A binder for this site has to satisfy two kinds of chemistry at once. Much of the surface is apolar, with phenylalanine, tryptophan and proline side chains offering broad faces for packing. Arginines and aspartates lie among them, so a charged binder residue may find a partner or a like charge within a short distance. Exposed backbone adds polar groups that can form hydrogen bonds.

The target is the cupin type-2 domain-containing protein from Ustilaginaceae, and the binder is a minibinder of 66 residues. Structures and outcomes alike were computed, not measured, so nothing here shows that any design really binds.

Target sequence: MWSTNQWPIDNQTPEDGAVKPVFSGKSHNDNGSVVRFVDIPPHASSPMHRTQTLDYGIVIFGEIELELDGGEKRTLYPGDTCIQRGTNHLWRNNTDKWGRIAFVLLHSKPVVIDGKALTDEGFPGQ

Starting binder sequence: QLHVNIKGISPEAVLALRRRRLRRGDMELFRALRRAFVRQARKDPEASRAASRAAKKYPGLFFEGQ

The predicted pose of the binder on its target:
Amino acid sequence: MWSTNQWPIDNQTPEDGAVKPVFSGKSHNDNGSVVRFVDIPPHASSPMHRTQTLDYGIVIFGEIELELDGGEKRTLYPGDTCIQRGTNHLWRNNTDKWGRIAFVLLHSKPVVIDGKALTDEGFPGQ
Amino acid sequence: QLHVNIKGISPEAVLALRRRRLRRGDMELFRALRRAFVRQARKDPEASRAASRAAKKYPGLFFEGQ
Repeated sequence: MWSTNQWPIDNQTPEDGAVKPVFSGKSHNDNGSVVRFVDIPPHASSPMHRTQTLDYGIVIFGEIELELDGGEKRTLYPGDTCIQRGTNHLWRNNTDKWGRIAFVLLHSKPVVIDGKALTDEGFPGQ
Repeated sequence: QLHVNIKGISPEAVLALRRRRLRRGDMELFRALRRAFVRQARKDPEASRAASRAAKKYPGLFFEGQ
């Protein structure tokens, strides 16, 4: 895992982004970025959730389903890239094999619908 | 504690670390132990089934909010 906490990124800081993890109770860094891998056991599913981020999700191995809160589903295969723009979603492994996704999360402006900002939700303990 | 090479880690041990309300430094230990567990569990059907059961009960064991 590696993270940054400023834009533009400063490549001359003495700080190691692997030693300074995300400091919020969130999966991502305010005014910054994070990269990590997620390993998904056979038949495991995340909660339906949202982060205030632009997400790049790249399937490394296995077959992983993305489901949006409107019920749309799509199965992703190794090499497929999902671009998620602050949606409410879940990840599901419907197979008997492990899956792995690389995620890059970039802090975003909130999505505003009918004057309401859609912010982080859905994960217990966040 | 960035790289911990622990053989024979169970999902119960990983879950116990998660349940201690880990702080920033402890999260790196948690992630290292989880990586080591997954590496072994991919080779072991019983460990994989245990991980699947643990993930249903405690999604935060494998999902960190993505």

In the starting model, helices 2 and 3 of the binder and its C-terminal loop supplied most of the contacts. Val38, Ala41 and Arg42 on helix 2 packed against the target's Trp98, as did Ala51 on helix 3 and Phe62 in the loop. Phe63 reached a separate patch around the target's Ile40, Ala44 and Phe123. Every mutation below is in the binder, and each trial is compared with the parent, the best design so far.

## Trial 1: p.Ser52Ile

The mutation p.Ser52Ile, on helix 3, was predicted to be harmful, and the parent was kept. The Ser52 side chain had hydrogen-bonded to the backbone of the target's Pro42. Ile52 packed against Pro42 instead. The likely reason is that isoleucine, having no polar group in its side chain, could not replace the lost hydrogen bond, and the new apolar contact did not make up for it.

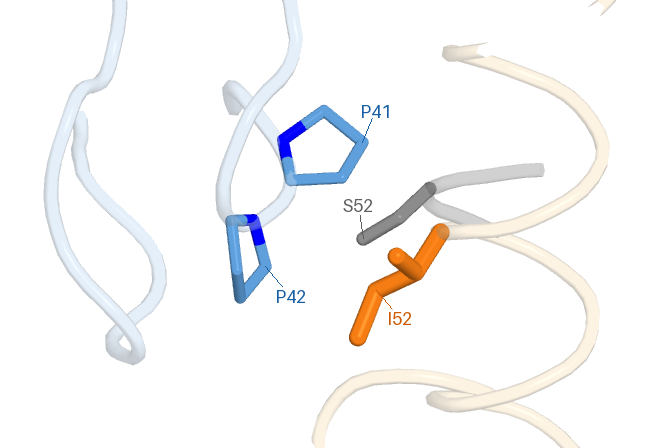
Close-up of p.Ser52Ile, with the old side chain in gray, the new one in orange and the target's Pro41 and Pro42 in blue. The close-ups each come from a single predicted structure, whose polar contacts are dashed; some don't hold up in repeat predictions, and the text doesn't count them.

## Trial 2: p.Gly65Arg

The mutation p.Gly65Arg, in the C-terminal loop, was predicted to be harmless, with no real change in affinity, so the parent stayed as it was. Gly65 had made a backbone hydrogen bond to the target's Ser27. Arg65 lost that bond but packed against the target's Phe123, while the neighboring Gln66 gave up its backbone hydrogen bond to the target's Trp91. The new packing may roughly have offset the lost polar contacts.

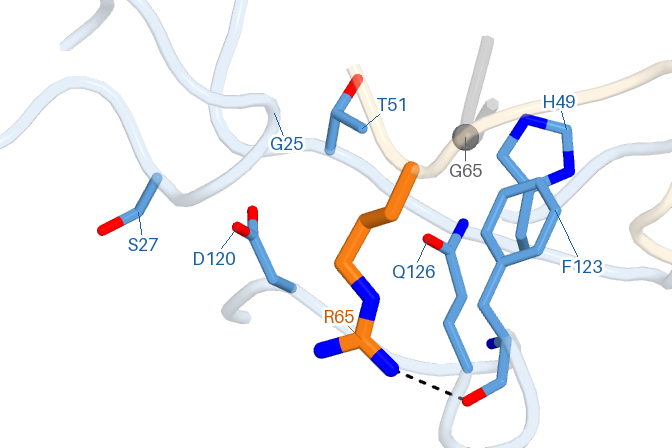
Close-up of p.Gly65Arg, with the target's Ser27, His49, Phe123 and Gln126 among the residues drawn.

## Trial 3: p.Arg42Phe, p.Ala51Tyr and p.Phe63His

This trial combined p.Arg42Phe on helix 2, p.Ala51Tyr on helix 3 and p.Phe63His in the C-terminal loop. Together they were expected to reduce affinity strongly, and none was carried forward. In the parent, Arg42 packed on the target's Phe61 and Trp98 but sat near the like charge of Arg100. Ala51 packed on the target's Pro41 and Trp98, and Phe63 on Ile40, Ala44, Ser45, Ser46 and Phe123. The variant could not be placed reliably, so its new contacts are unknown. One possible factor is that histidine is more polar than phenylalanine and suits a largely apolar contact less well, but the trial cannot separate the three mutations.

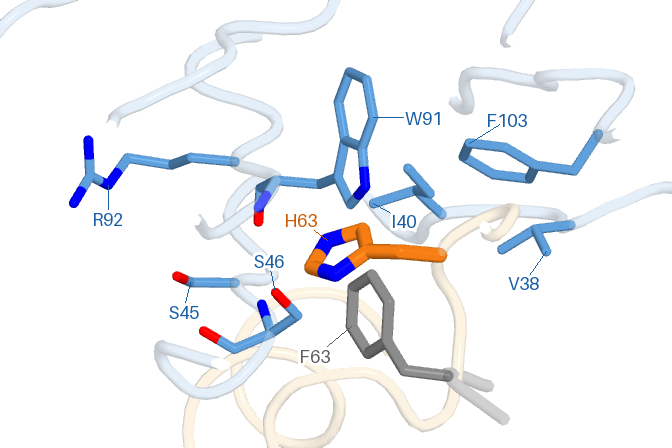
Close-up of p.Phe63His, laid onto the earlier design's pose, with the target's Val38, Ile40, Ser45, Ser46 and Phe103 among the residues drawn.

## Trial 4: p.Ala55Tyr and p.Phe63Ile

Here p.Ala55Tyr on helix 3 was paired with p.Phe63Ile in the loop. The pair was predicted to be severely damaging, and the parent did not change. Ala55 had only grazed the target's Pro41 and Ala44, whereas Phe63 had packed across Ile40, Ala44, Ser45, Ser46 and Phe123. No trustworthy placement was obtained for the variant. Isoleucine is apolar but lacks an aromatic ring, which may have weakened the contact at position 63. The much larger side chain at position 55 could equally have been at fault.

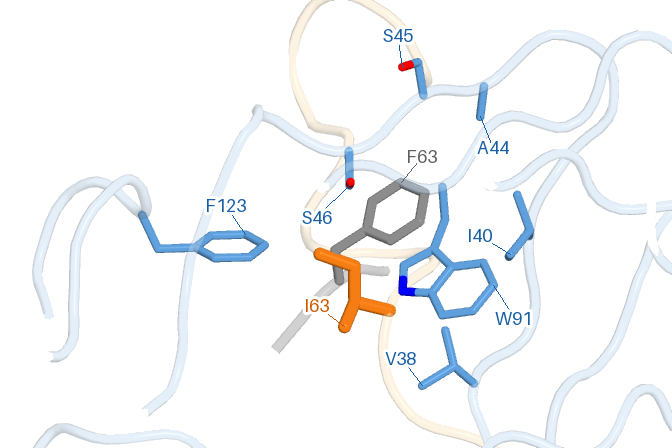
Close-up of p.Phe63Ile, laid onto the earlier design's pose, with the target's Ile40, Ala44, Ser45, Ser46 and Phe123 among the residues drawn.

## Trial 5: p.Phe37Tyr, p.Ala51Leu and p.Gln66Met

Three mutations were made together: p.Phe37Tyr on helix 2, p.Ala51Leu on helix 3 and p.Gln66Met at the C-terminus. The set was computed to be unfavorable, and the parent was retained. Phe37 had made only slight contact with the target's Trp98, while Ala51 had packed on Pro41 and Trp98. Gln66 had packed on the target's Val38 and Phe103, and its backbone had hydrogen-bonded to His49 and Trp91. With the variant's position uncertain, the contacts do not show which mutation caused the predicted loss.

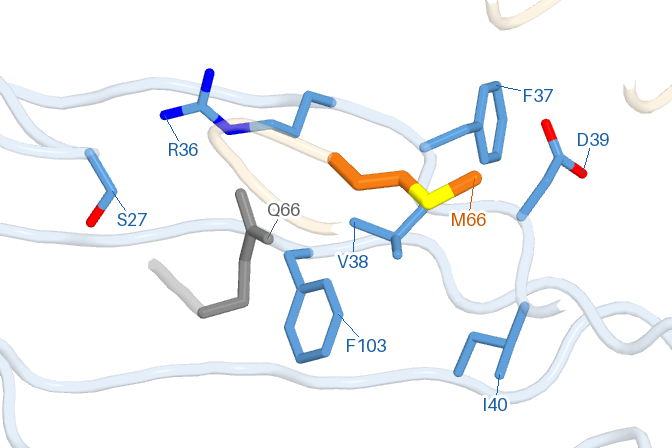
Close-up of p.Gln66Met, laid onto the earlier design's pose, with the target's Arg36, Val38, Asp39, Ile40 and Phe103 among the residues drawn.

## Trial 6: p.Val38Leu

The single mutation p.Val38Leu, on helix 2, was predicted to be very harmful, so valine remained in the parent. Val38 had packed against the target's Asp39 and Trp98. Leucine is just as apolar but slightly larger, which suggests that this contact has little room for extra bulk. That remains an inference, because the model gave no dependable position for Leu38.

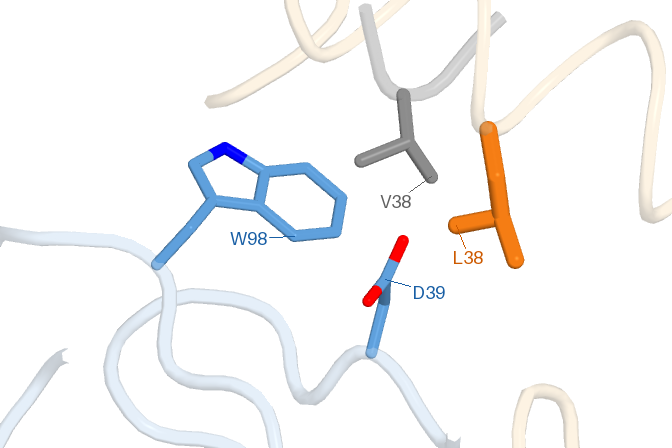
Close-up of p.Val38Leu, with the target's Asp39 and Trp98 drawn.

## Trial 7: p.Ala41Trp and p.Arg42Lys

The neighboring mutations p.Ala41Trp and p.Arg42Lys, both on helix 2, were expected to reduce affinity strongly when combined. Neither entered the parent. Ala41 had packed on the target's Trp98. Arg42 had packed on Phe61 and Trp98 while lying near the positively charged Arg100. Lysine kept the positive charge, and tryptophan added a great deal of bulk. Crowding at position 41 is a reasonable suspicion, but the variant had no reliable pose and the two effects cannot be separated.

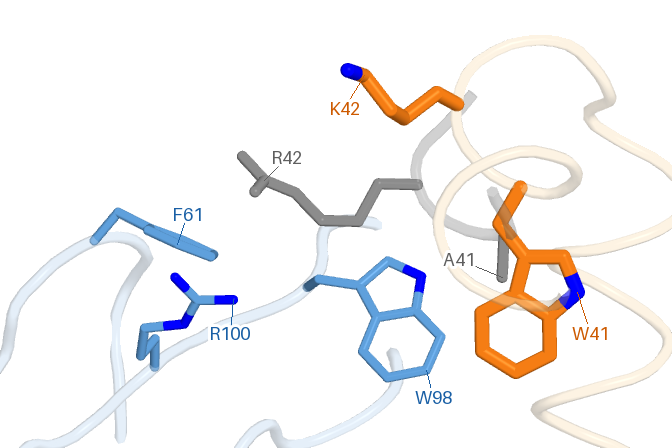
Close-up of p.Ala41Trp and p.Arg42Lys, laid onto the earlier design's pose, with the target's Phe61, Trp98 and Arg100 drawn.

## Trial 8: p.Ala55Leu

The mutation p.Ala55Leu, on helix 3, was predicted to be damaging, though less so than the previous pair, and the parent kept its alanine. Ala55 had touched the target's Pro41 and Ala44 only lightly. A leucine might seem able to extend such a weak contact, but the prediction went the other way. The larger side chain may have had too little space, although the uncertain pose leaves this unconfirmed.

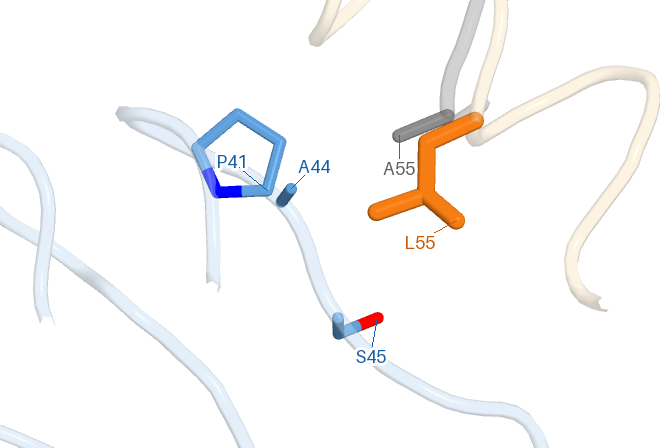
Close-up of p.Ala55Leu, with the target's Pro41, Ala44 and Ser45 drawn.

## Trial 9: p.Ala55Val and p.Phe62Tyr

This trial joined p.Ala55Val on helix 3 to p.Phe62Tyr in the C-terminal loop. The combination was computed to be highly unfavorable, and the parent was unchanged. Ala55 had made slight contact with the target's Pro41 and Ala44, while Phe62 had packed on Pro41 and Trp98. Tyrosine keeps the aromatic ring but adds a polar hydroxyl, which may not suit that apolar contact. The pair alone cannot show whether position 62 or position 55 was responsible, and the model did not settle on a pose.

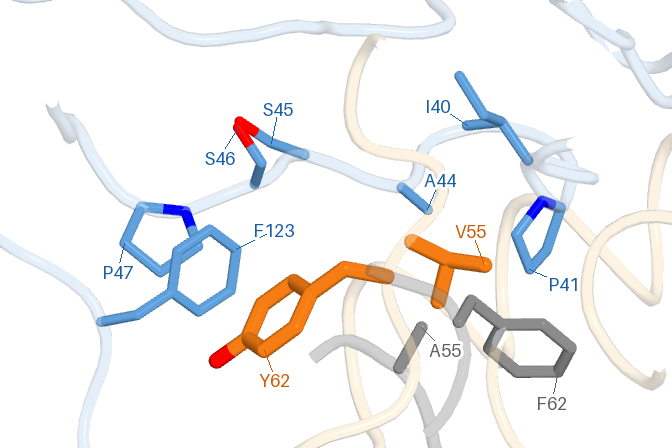
Close-up of p.Ala55Val and p.Phe62Tyr, laid onto the earlier design's pose, with the target's Ile40, Pro41, Ala44, Pro47 and Phe123 among the residues drawn.

## Trial 10: p.Arg42Lys and p.Phe63Ala

The mutations p.Arg42Lys on helix 2 and p.Phe63Ala in the loop were tried together. A large predicted loss followed, and the parent retained both original residues. Arg42 had packed on the target's Phe61 and Trp98 close to the like charge of Arg100, and lysine would not remove that charge. Phe63 had packed on Ile40, Ala44, Ser45, Ser46 and Phe123. Alanine is far smaller than phenylalanine, so much of this packing was probably lost. The variant's pose was not dependable, and neither mutation was isolated.

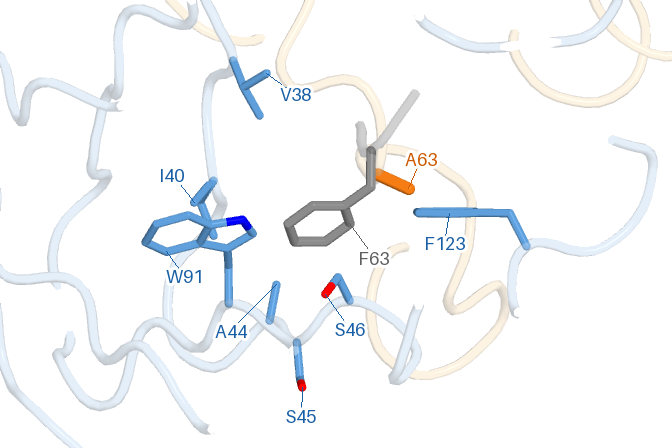
Close-up of p.Phe63Ala, laid onto the earlier design's pose, with the target's Ile40, Ala44, Ser45, Ser46 and Phe123 among the residues drawn.

## Trial 11: p.Phe62Tyr

On its own, p.Phe62Tyr in the C-terminal loop was predicted to be strongly harmful, and Phe62 stayed in the parent. This isolates one half of Trial 9: the tyrosine was enough by itself to produce a large predicted loss. Phe62 had packed on the target's Pro41 and Trp98. Since the ring is retained, the added hydroxyl is the likely problem, perhaps because it places a polar group in an apolar contact. No firm pose was available to test that idea.

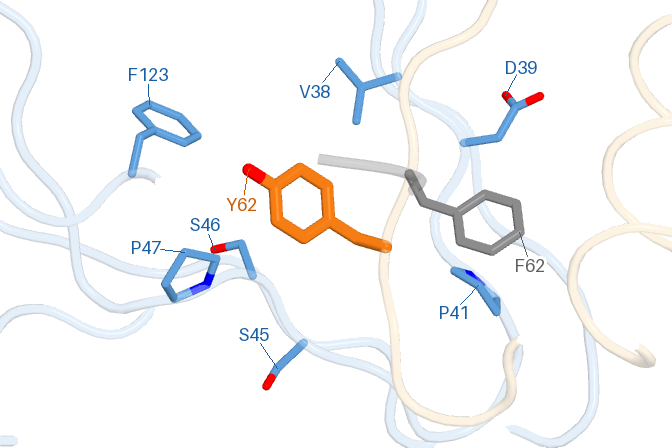
Close-up of p.Phe62Tyr, with the target's Pro41, Ser45, Ser46, Pro47 and Phe123 among the residues drawn.

## Trial 12: p.Ala55Gly and p.Phe63Val

Both mutations in this trial, p.Ala55Gly on helix 3 and p.Phe63Val in the loop, reduced side-chain size. They were predicted to be severely damaging as a pair, and the parent was kept. Ala55 had contributed only a light touch to the target's Pro41 and Ala44. Phe63 had the broader contact, with Ile40, Ala44, Ser45, Ser46 and Phe123. Valine offers less apolar surface than phenylalanine, which may explain part of the loss. Glycine could also have mattered by making the helix more flexible, and the uncertain pose does not decide between them.

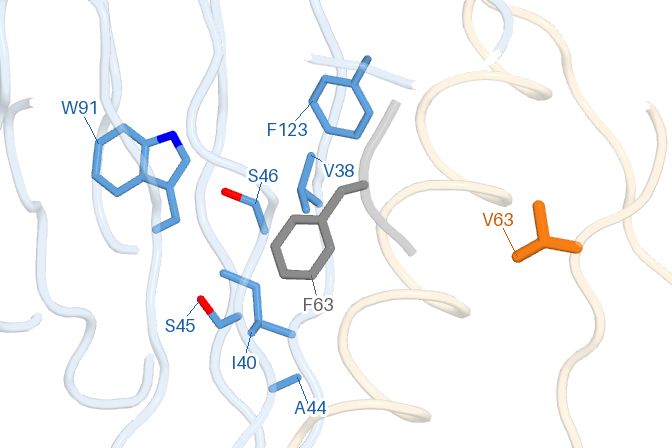
Close-up of p.Phe63Val, laid onto the earlier design's pose, with the target's Ile40, Ala44, Ser45, Ser46 and Phe123 among the residues drawn.

## Trial 13: p.Glu28Leu and p.Phe63Leu

The mutation p.Glu28Leu on helix 2 was combined with p.Phe63Leu in the loop. Together they were expected to reduce affinity by a large margin, so neither was adopted. Glu28 had only skimmed the target's Pro21, whereas Phe63 had packed on Ile40, Ala44, Ser45, Ser46 and Phe123. Leucine is apolar and fairly large but not aromatic, so the missing ring may have been important. The variant had no settled pose, and the contribution of Glu28 remains open.

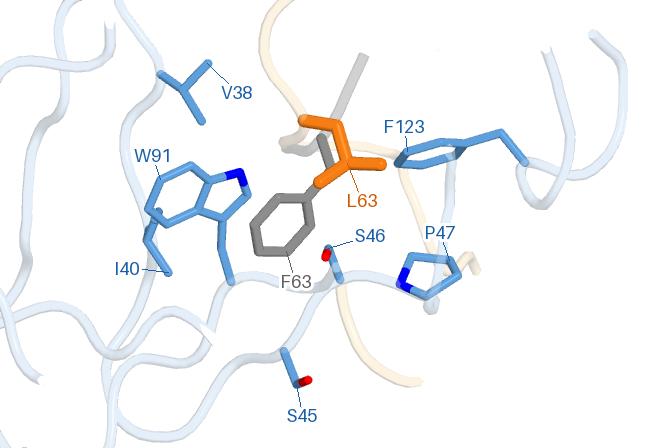
Close-up of p.Phe63Leu, laid onto the earlier design's pose, with the target's Ile40, Ser45, Ser46, Pro47 and Phe123 among the residues drawn.

## Trial 14: p.Arg42Met

The single mutation p.Arg42Met, on helix 2, was expected to enhance affinity, and it was carried into a new parent. Arg42 had packed on the target's Phe61 and Trp98 while facing the like charge of Arg100. Met42 kept both packing contacts and carried no charge. Removing the repulsion while preserving the apolar contact is the most likely explanation for the predicted gain.

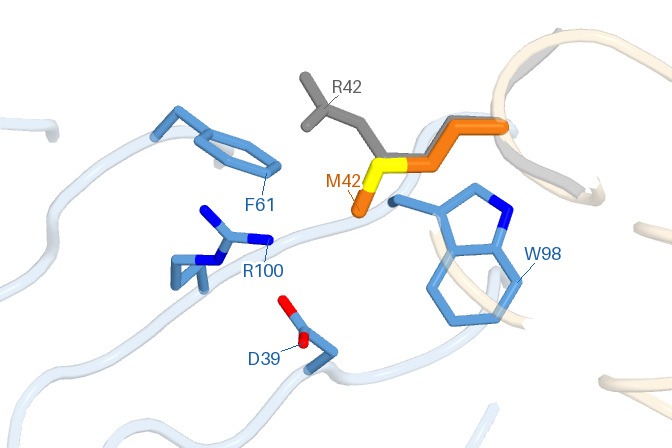
Close-up of p.Arg42Met, with the target's Asp39, Phe61, Trp98 and Arg100 drawn.

## Trial 15: p.Arg21Ala, p.Ser48Thr and p.Gly65Pro

Three mutations were added to the Met42 parent: p.Arg21Ala on helix 1, p.Ser48Thr on helix 3 and p.Gly65Pro in the loop. The set was predicted to be advantageous, and all three were carried forward. Position 21 had no steady contact with the target before or after. Thr48 kept the hydrogen bond to the target's Trp98 that Ser48 had made, and also packed on Pro42 and Trp98. Pro65 exchanged a backbone hydrogen bond to Ser27 for packing on Phe123.

The binder also shifted on the target. Its Arg34 gained a salt bridge with Asp39 but came near Arg100, its Arg31 moved away from Arg36, and its Gln66 lost contacts with Val38 and His49. Threonine's extra methyl group may have helped, but the gain belongs to the set as a whole.

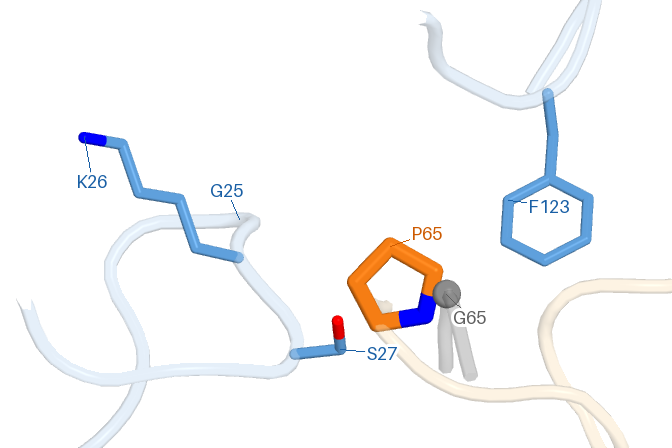
Close-up of p.Gly65Pro, with the target's Gly25, Lys26, Ser27 and Phe123 drawn.

## Trial 16: p.Met27Leu and p.Ser52Phe

The pair p.Met27Leu on helix 2 and p.Ser52Phe on helix 3 was predicted to be very harmful, leaving the parent from Trial 15 in place. Met27 had packed on the target's Phe23, and the Ser52 side chain had hydrogen-bonded to the backbone of Pro42. Phenylalanine cannot form that side-chain hydrogen bond, which may account for some of the loss, as with isoleucine in Trial 1. The share due to Leu27 is unknown, and the variant was not placed with confidence.

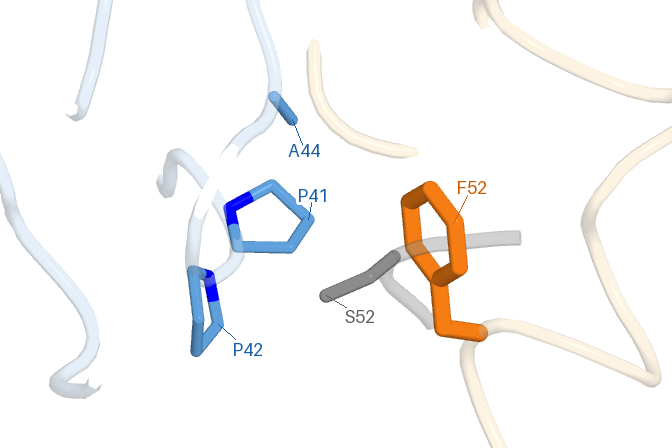
Close-up of p.Ser52Phe, with the target's Pro41, Pro42 and Ala44 drawn.

## Trial 17: p.Arg34Glu and p.Gln66Glu

With p.Arg34Glu on helix 2 and p.Gln66Glu at the C-terminus, the computed affinity was essentially unchanged. The pair was tolerated but not carried forward. Arg34 had formed a salt bridge with the target's Asp39, near the like charge of Arg100; Glu34 instead faced Asp39 with a like charge.

Gln66 had made only slight contact with Gly25 and Phe123. Glu66 hydrogen-bonded to the target's His49, His89 and Trp91, packed on His49 and made a backbone hydrogen bond to Ser27, but lay near the negative Asp55. Elsewhere, the binder's Glu64 gained a salt bridge with Arg36, and its Ala55 lost packing on Pro41. Favorable and unfavorable charge contacts may have balanced out.

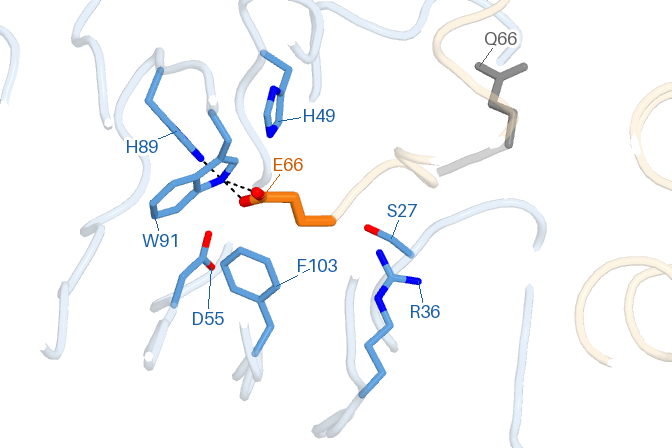
Close-up of p.Gln66Glu, with the old binder laid onto the new pose and the target's Ser27, His49, Asp55, His89 and Trp91 among the residues drawn.

## Trial 18: p.Ser52Ile

The mutation p.Ser52Ile was tested again, now in the parent from Trial 15. It was again computed to be unfavorable, and Ser52 was retained. As before, a side-chain hydrogen bond to the backbone of the target's Pro42 gave way to packing on Pro42. Binder Ala55 also lost its packing on Pro41. The same direction of change in two parents strengthens the inference that a polar side chain is preferred here.

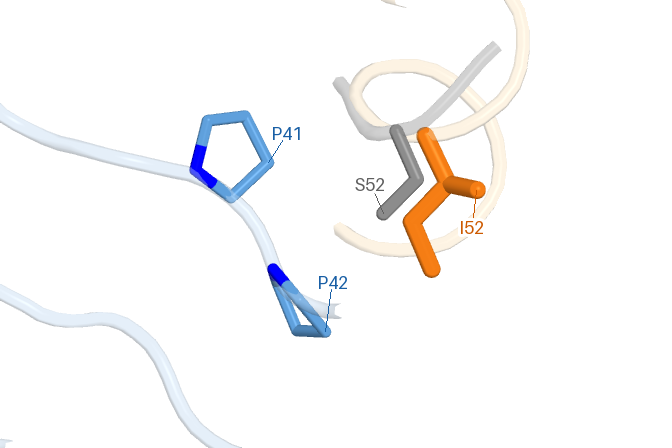
Close-up of p.Ser52Ile in the later parent, with the target's Pro41 and Pro42 drawn.

## Trial 19: p.Arg53Glu and p.Gly60Glu

The mutations p.Arg53Glu on helix 3 and p.Gly60Glu in the loop were predicted to be helpful together, and both joined the parent. Position 53 had no steady contact with the target before or after, and Gly60 had merely brushed Gln126, a touch that Glu60 did not keep.

The differences appeared elsewhere. Pro65 gained backbone hydrogen bonds to the target's Ser27 and Arg36, and Gln66 packed on Phe103. Binder Arg34 lost its salt bridge with Asp39 but also its proximity to Arg100, and Ala55 lost packing on Pro41. These mixed changes do not clearly explain the predicted gain, nor do they show which glutamate mattered.

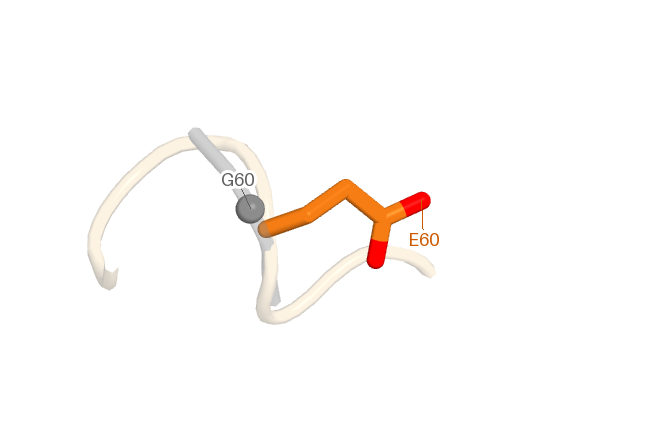
Close-up of p.Gly60Glu, where no target residue is close enough to be drawn.

## The resulting design

The best design overall was the parent left by Trial 19. It carries p.Arg21Ala, p.Arg42Met, p.Ser48Thr, p.Arg53Glu, p.Gly60Glu and p.Gly65Pro, and its predicted affinity is much better than that of the starting design.

Final binder sequence: QLHVNIKGISPEAVLALRRRALRRGDMELFRALRRAFVRQAMKDPEATRAASEAAKKYPELFFEPQ

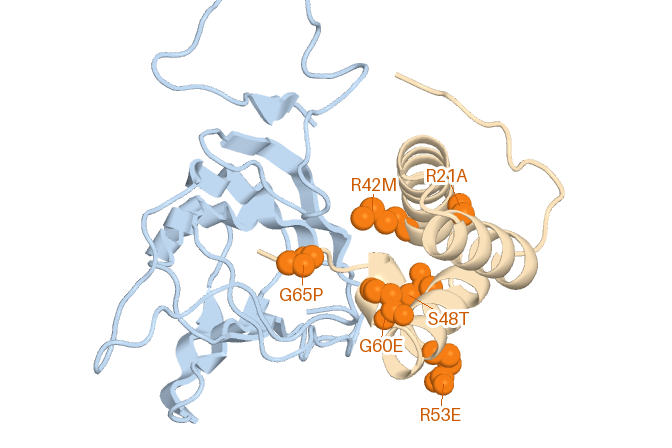
The whole final complex, with the target in pale blue, the binder in pale orange and the side chains that differ from the start shown as orange spheres.

## What this target wants from a binder

The predictions favor a compact, mostly apolar surface on helices 2 and 3 against the target's Trp98 and its neighbors. Val38 should stay, since even leucine was strongly unfavorable. Position 42 suits an uncharged, apolar side chain such as methionine, which packs on Phe61 and Trp98 without bringing a positive charge near Arg100. Lysine there appeared only in losing combinations, as did phenylalanine. Ala41 and Ala51 are best left small for now, although their larger replacements were never tested alone. At position 55, leucine alone was harmful; glycine, valine and tyrosine failed only in company.

Small polar side chains suit two places on helix 3. Ser52 should keep its hydrogen bond to the backbone of Pro42, because isoleucine was unfavorable in both parents. Threonine at position 48 combines a hydrogen bond to Trp98 with packing, though its benefit was not separated from that of its partners.

In the C-terminal loop, Phe62 should remain phenylalanine, as the hydroxyl of tyrosine was enough for a large predicted loss. Phe63 also looks important: histidine, isoleucine, alanine, valine and leucine all appeared in strongly unfavorable trials, but always beside another mutation. Position 65 is more permissive, tolerating arginine and accepting proline within a favorable set. Gln66 can contribute polar contacts and packing, and glutamate there was tolerated alongside a second change.

The main things to avoid are a positive charge near Arg100, added bulk at Val38 or Ala55, and the loss of polar groups that already have partners. Glutamates at positions 53 and 60 were favorable as a pair, but for reasons the contacts leave open.